# Mutating an antibody Fv against an Fe-containing alcohol dehydrogenase-like domain

A helical surface crowded with acidic and basic side chains is a difficult partner, because each polar group that a binder buries must be compensated for the water it loses. Such is the site examined here, on a bacterial Fe-containing alcohol dehydrogenase-like C-terminal domain-containing protein. All structures and outcomes below are computed, and remain plausible but untested predictions.

Target sequence: MFSIPHGVICACLLPHVMEVNVKALQRIGTLEFLSRYDEVARLLTGKPDAGATHGIDWIHDLCNALDVAPLFEFGITEAHFPEMIAGAKRASSMKGNPVELTDEELMEILRKAV

Starting Fv: VH: EVKLLESGGGLVQPGGSLKLSCAASGFTVGRYYMNWVRQAPGKGLEWIGEIHRYKSGANYTPSLKDKFIISRDNAKNTLYLQMIKVRSEDTALYYCVRSDWELDLFDSWGQGTLVTVSA VL: QAVVTQESALTTSPGETVTLTCRSSTGAVTDLNYANWVQEKPDHLFTGLIGGISNRLPGVPARFSGSLIGDKAALTITGAQTEDEAIYFCALDYGGLWVFGGGTKLTVL

Structure prediction before any mutation:
Amino acid sequence: MFSIPHGVICACLLPHVMEVNVKALQRIGTLEFLSRYDEVARLLTGKPDAGATHGIDWIHDLCNALDVAPLFEFGITEAHFPEMIAGAKRASSMKGNPVELTDEELMEILRKAV
Amino acid sequence: EVKLLESGGGLVQPGGSLKLSCAASGFTVGRYYMNWVRQAPGKGLEWIGEIHRYKSGANYTPSLKDKFIISRDNAKNTLYLQMIKVRSEDTALYYCVRSDWELDLFDSWGQGTLVTVSA
Amino acid sequence: QAVVTQESALTTSPGETVTLTCRSSTGAVTDLNYANWVQEKPDHLFTGLIGGISNRLPGVPARFSGSLIGDKAALTITGAQTEDEAIYFCALDYGGLWVFGGGTKLTVL
């Protein structure tokens, strides 16, 4: 377990989780959840024609403006990923995700966040 | 009008170092995942790694991790590849490549810059 | 580490349909590998064709299509043209790490 605040780790992961979720929802064909990402994008950007991609970019811009550090600056490396994935699969907060992600998708999130 | 122009290749001795540049135009380099790919003479393509969009984190082919450093200068809209302690097998054309994250697609390629490692 | 395998060479004729394949050493190629296809023409000119298995880059001719066939990714050229003579590389994504195949030399005679 790392001594990093939960909110900091969530901020590091958020835009990458959103990217992987959008790709997974497109792969599965779940239009309801994709339309919710579009709705969030319109709320965040204030643009009536915004889609999920624009909302994700907005979150990336926000994280950059807040100087949210990548995982490697906290000493997290690929060696830690198997344990982090195992812990994530046990976490109740993971059940609120709009799609069940594979180990490969969870690995991608961690790699993009490093 | 997306364009990628690599430079900084040339002759280098074994054990030396070299920093390659990729000038990007037609898009903001920091908003895209950017990649380095190489092709040794008479060989296929080898993915070296990517630098993440918005941030400075990078991922590398595991066997190449300690040989290369990918970085970006957002003010110059330029991607870099630092080569460390080069060896003869590092002789190759080095390409700068843009990715589209949604399609996982290598959508724009530079013309490459040649690195020759010779005593 | 994963090895991606392609036919070394294929020969076809103008108007014929030809299929290039892309195999993974780790098992069947799936949607999670996001198979990419890239064309190399003389003087190291690389052009992206297909990503995410079947998504054609804008401007790529409709005769190029991508799919999964059995346990492999496939690039199909329906009605090959002489200008399609090139080397075709596939790449597979393994949880955020890419591996290229050795390339297939396509000859159109």

Residues are numbered sequentially along each chain, not by an antibody convention. Those marked VH or VL belong to the binder. Each mutant is built on, and compared with, the current lead, initially the starting Fv.

## VH R53->P, VH Y54->I, VL D93->R and VL L97->P

In CDR-H2, VH R53 forms salt bridges with target E19 and D57, and VH Y54 rests against target H60. In CDR-L3, VL D93 lies near the like-charged target E108, and VL L97 touches target R111. The predicted outcome of replacing all four is a large loss of affinity.

No reliable pose emerges. Lost charge pairing and the backbone constraints of proline are both plausible causes, and the starting Fv remains the lead.

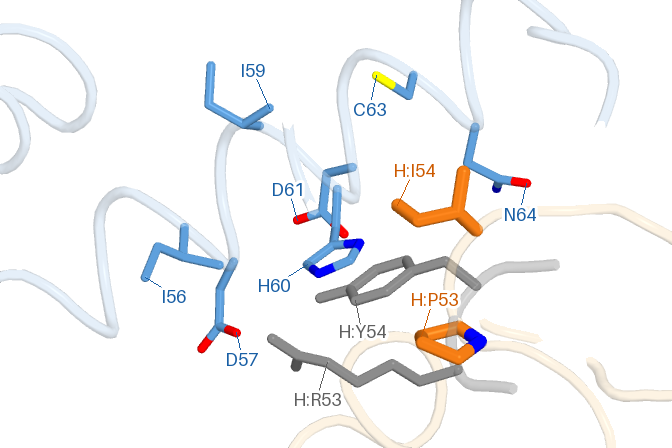
VH Y54->I and R53->P near target D57, H60 and D61, with old side chains gray, new ones orange and target residues blue. Throughout, dashed lines are the polar contacts of just the one model drawn; the text counts only contacts that most of the models share.

## VH H52->Q, K55->R and E102->L

VH H52 hydrogen-bonds to the backbone of target R111, K112 and V114, while VH K55 only grazes target C12, H16, V68 and P70. In CDR-H3, VH E102 hydrogen-bonds to target Q26 and T53. The predicted affinity of this mutant is improved, and it becomes the current lead.

VH Q52 bonds to target H16 and the backbone of K112 and A113. VH R55 reaches target H16 and the backbone of C12 and V68, whereas VH L102 makes only faint contact. Elsewhere, VH Y33 gains a hydrogen bond to target H16 and VL Y34 to target E108, while VH N59 loses its bond to target R111. The reorganized network may help, but this mutant alone cannot apportion credit.

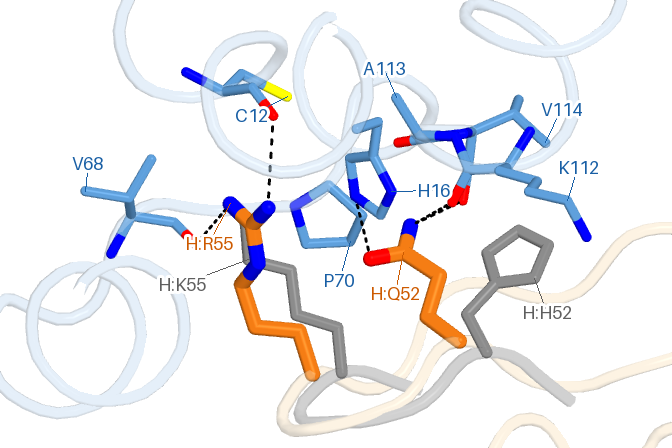
VH H52->Q and K55->R with target C12, H16, V68, P70 and K112 to V114.

## VH Q52->Y, R55->G and L102->E

These mutations replace VH Q52 and R55, which bond to target H16 and nearby backbone, and VH L102, which skims target Q26 and T53. Upon mutation, the complex is predicted to form far less readily.

The model cannot place the Fv with confidence. A bulky ring beside the target backbone, together with the removal of arginine, may disrupt CDR-H2 binding. The lead stands.

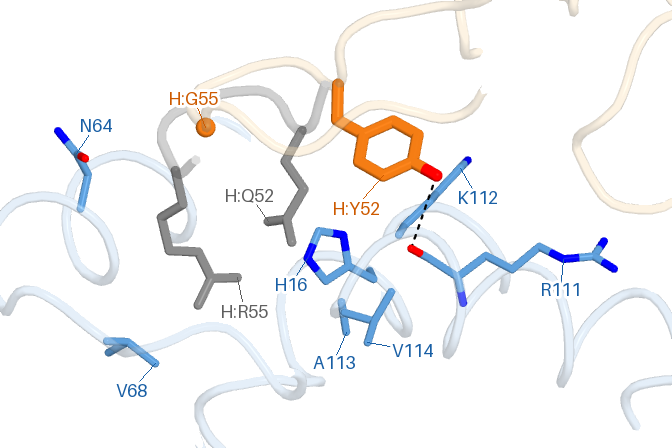
VH Q52->Y and R55->G near target H16, V68 and R111 to V114.

## VH Y33->H

VH Y33, in CDR-H1, hydrogen-bonds to target H16 and E19 and lies against target E19 and K112. With histidine here, the predicted outcome is a gain of affinity, and the mutation is carried forward.

VH H33 scarcely reaches target K112, and the pose shifts. VH E50 loses its salt bridge to target K112 and VH Q52 leaves target H16, but VH Y54 now bonds to target D61 and VH R55 to the target K112 backbone. The smaller ring may let CDR-H2 settle more favorably, although the contacts alone do not explain the gain.

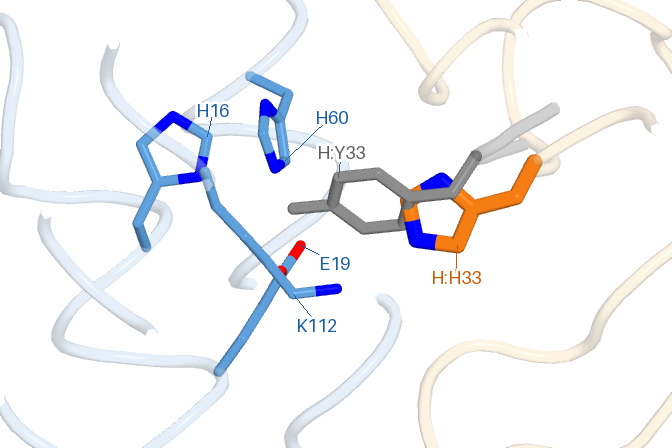
VH Y33->H with target H16, E19, H60 and K112.

## VH R53->K, VH Y54->H and VL L32->T

VH R53 still bridges target E19 and D57, VH Y54 contacts target H60 and D61, and VL L32 in CDR-L1 rests against target E104 and E105. Predicted affinity for this mutant is severely compromised.

No dependable complex is obtained, so the lead is kept. Lysine preserves the charge but may not span the acids as a guanidinium group does; the accompanying mutations leave this uncertain.

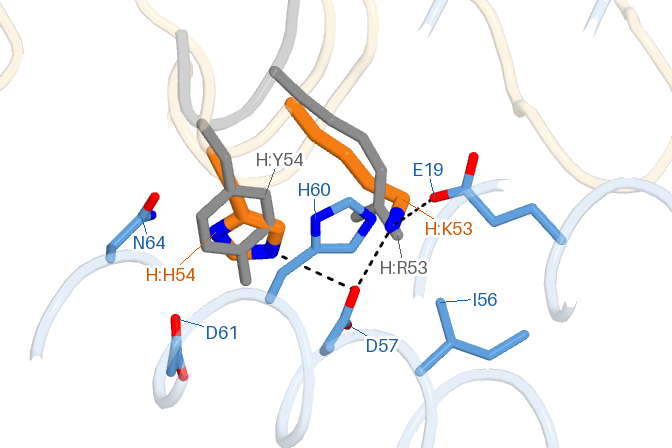
VH Y54->H and R53->K near target E19, D57, H60 and D61.

## VH L102->E

VH L102 lightly brushes target V22, K23, Q26 and T53. Upon restoration of the original glutamate, the complex is predicted to form less readily.

VH E102 regains its hydrogen bonds to target Q26 and T53, while VH Y54 loses its bond to target D61. Bonds to neutral partners may not repay the cost of desolvating a carboxylate. Leucine stays in the lead.

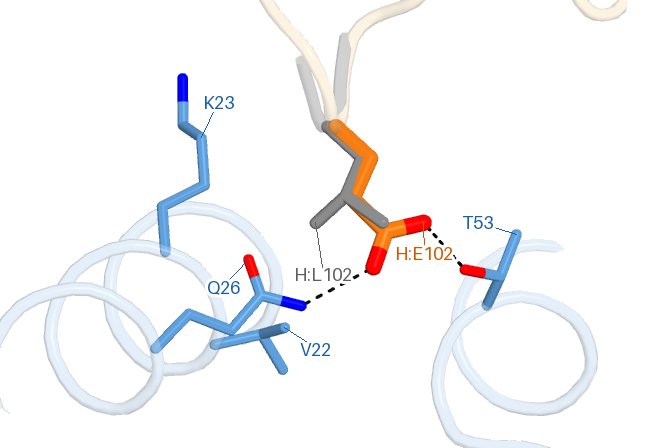
VH L102->E with target V22, K23, Q26 and T53.

## VH Y54->F, VH S56->P, VH G57->S and VL L32->S

VH Y54 lies against target H60 and bonds to target D61, VH S56 and G57 have no stable target contact, and VL L32 touches target E104 and E105. The predicted outcome is a gain of affinity, and all four mutations enter the current lead.

VH F54 gives up the hydroxyl, fits against target D57 and H60, and bonds through its backbone to target N64. VL S32 keeps contact with target E104. In CDR-H3, VH W101 gains packing with target V22 and VH L102 with target Q26. VH P56 and S57 remain out of steady contact but might stiffen their loop. The individual contributions are unresolved.

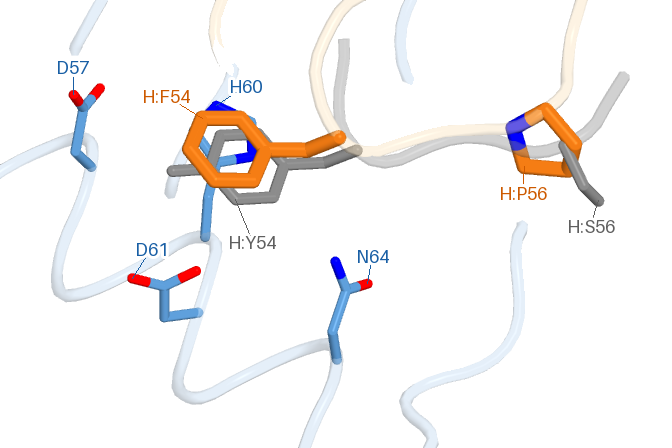
VH Y54->F and S56->P shown with target D57, H60, D61 and N64.

## VH Q52->N, VL S32->D and VL G95->L

VH Q52 lies along target K112 and bonds to its backbone, VL S32 touches target E104, and the backbone of VL G95 in CDR-L3 bonds to target R111. Predicted affinity after these mutations is badly compromised.

The mutant has no credible pose and is set aside. Asparagine may be too short to reach the target backbone, and aspartate may be repelled by target E104.

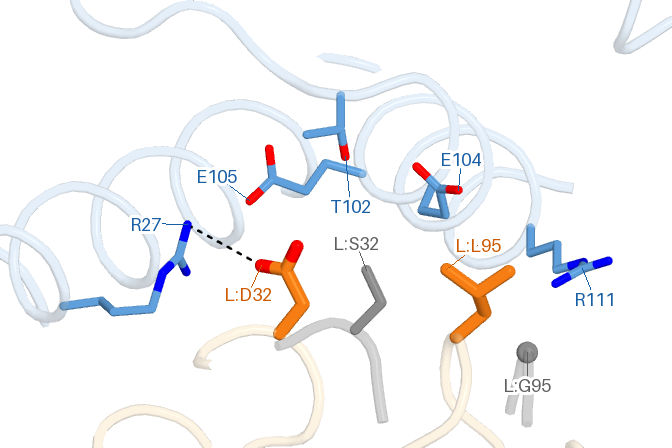
VL S32->D and G95->L near target E104, E105 and R111.

## VH Q52->E, R53->Y, F54->Y and L102->E

Here VH Q52 contacts target K112, VH R53 pairs with target E19 and D57, VH F54 lies against target D57 and H60, and VH L102 touches target Q26. Upon these mutations, the modelled complex forms much less readily.

Its arrangement is too uncertain to read. The mutant removes a cation facing acids and includes a glutamate already disfavored at VH 102, either of which could contribute. The lead is unchanged.

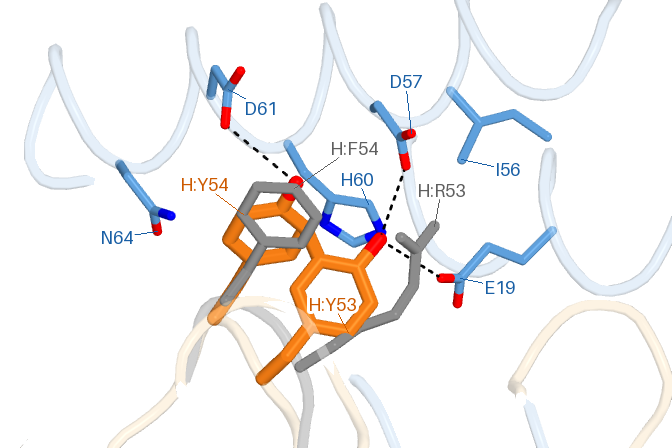
VH F54->Y and R53->Y near target E19, D57, H60 and D61.

## VH R31->S, F54->M and D104->R

VH R31 in CDR-H1 forms salt bridges with target D57 and D61, VH F54 sits beside target H60, and VH D104 in CDR-H3 pairs with target K23. The predicted outcome is a large loss of affinity.

No trustworthy pose is found, and the mutant is dropped. Broken charge complementarity is a likely cause, since the target aspartates lose a partner and target K23 would face another cation.

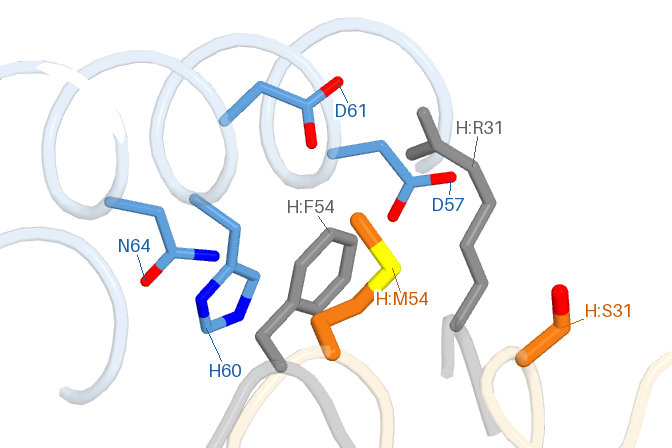
VH F54->M and R31->S near target D57, H60, D61 and N64.

## VL S32->T

VL S32 touches target E104. With threonine in its place, predicted affinity is essentially unaltered.

VL T32 makes the same contact, suggesting room for a methyl group but no reward for it. Serine is retained.

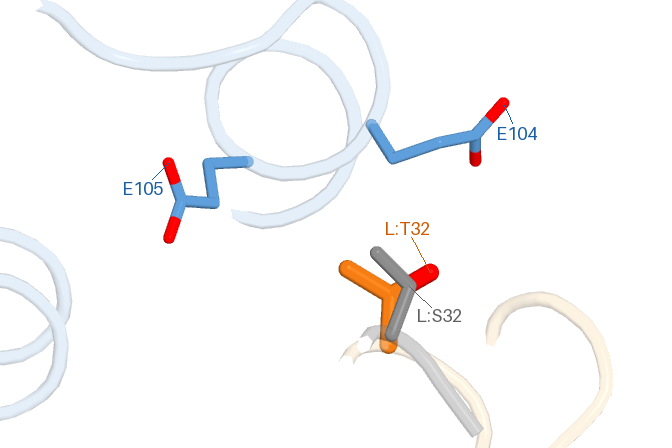
VL S32->T with target E104 and E105.

## VH R55->G, VH D104->Q and VL D31->I

VH R55 now bonds to the backbone of target K112, A113 and V114, VH D104 pairs with target K23, and VL D31 grazes target R27. Upon mutation, the complex is expected to form far less readily.

VH G55 has no lasting contact, VH Q104 meets target K23 without a salt bridge, and VL I31 leans on target R27. The pose shifts: VH S57 and N59 gain bonds to the target backbone, but VH Q52 loses its own, and VL D93 approaches the like-charged target E108. The new contacts apparently cannot replace the polar anchors, and the lead stands.

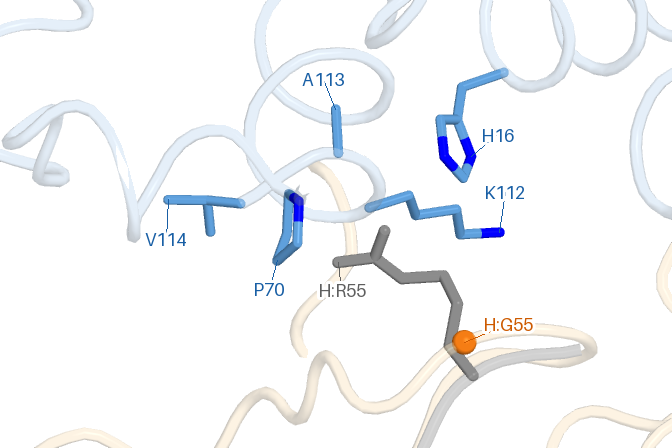
VH R55->G with target H16, P70 and K112 to V114.

## VH R55->D, VL S32->A and VL G95->I

VH R55 holds the backbone at the end of the target chain, VL S32 touches target E104, and VL G95 bonds to target R111. Predicted affinity for this combination is strongly compromised.

VH D55 only brushes target K112. VL A32 preserves the contact with target E104, and VL I95 keeps the backbone bond while reaching target M107. Suspicion therefore falls on the aspartate, which cannot donate hydrogen bonds to backbone carbonyls, though it is not tested alone. None of these mutations is kept.

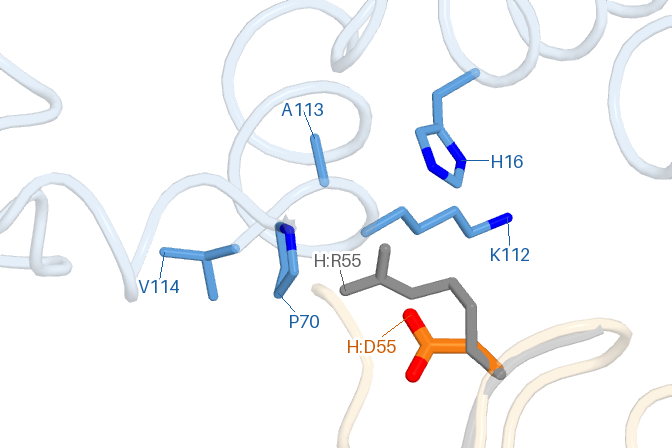
VH R55->D with target H16, P70 and K112 to V114.

## VL G95->F

VL G95 engages target R111 through its backbone. For phenylalanine, the predicted outcome is no appreciable change in affinity.

VL F95 retains that bond and adds contact with target M107. Bulk appears to be tolerated here without net benefit, so the lead keeps glycine.

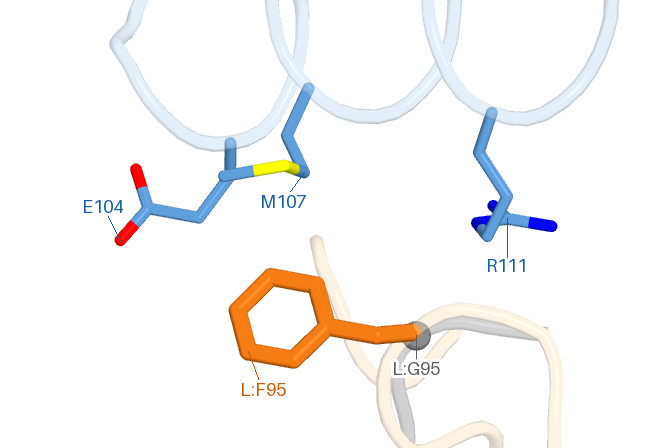
VL G95->F with target E104, M107 and R111.

## VH R55->K

VH R55 bonds to the backbone of target K112, A113 and V114 and rests against A113. Upon reversion to lysine, the complex is predicted to form about as readily.

VH K55 bonds only to the target K112 backbone. A long, cationic donor seems sufficient, which cautions against crediting arginine for the earlier gain. The lead retains arginine.

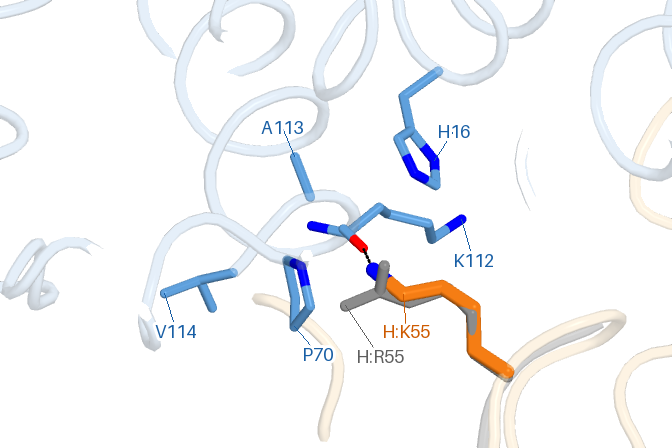
VH R55->K with target H16, P70 and K112 to V114.

## The resulting design and the demands of the site

The best design carries VH Y33->H, H52->Q, Y54->F, K55->R, S56->P, G57->S and E102->L, with VL L32->S. Its predicted binding is far better than that of the starting Fv, and its interface is modelled with confidence.

Final Fv: VH: EVKLLESGGGLVQPGGSLKLSCAASGFTVGRYHMNWVRQAPGKGLEWIGEIQRFRPSANYTPSLKDKFIISRDNAKNTLYLQMIKVRSEDTALYYCVRSDWLLDLFDSWGQGTLVTVSA VL: QAVVTQESALTTSPGETVTLTCRSSTGAVTDSNYANWVQEKPDHLFTGLIGGISNRLPGVPARFSGSLIGDKAALTITGAQTEDEAIYFCALDYGGLWVFGGGTKLTVL

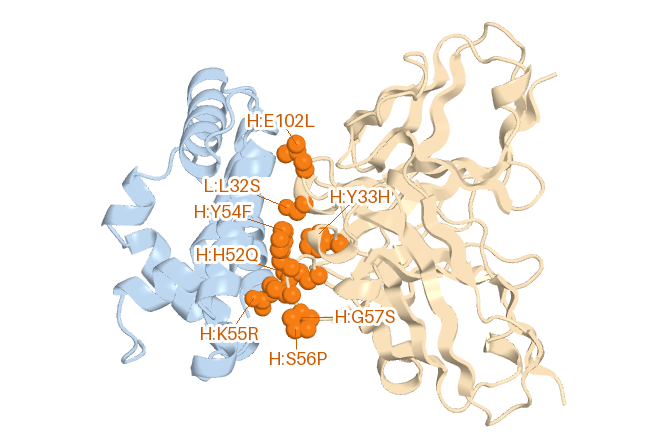
The final complex, with the target pale blue, the binder pale orange and side chains that differ from the start as orange spheres.

The predictions favor matched charges: arginines at VH 31 and 53 facing target E19, D57 and D61, and aspartate at VH 104 facing target K23. The target backbone from K112 to V114 suits hydrogen-bond donors, with glutamine at VH 52 and arginine or lysine at VH 55. Nonpolar contact comes from VH F54 against target H60, VH L102 against target Q26, and the unvaried VH W101 across target E19, V22, K23, T53 and I56. On the light chain, VL Y34 bonds to target E108, serine or threonine serves at VL 32, and VL 95 holds target R111 through its backbone as either glycine or phenylalanine.

Single mutations argue against tyrosine at VH 33, where histidine does better, and glutamate at VH 102. Combined mutants suggest, less firmly, avoiding loss of the salt bridges, replacement of VH Q52, and glycine or aspartate at VH 55. On this surface, the predictions favor well-matched contacts over simply adding more.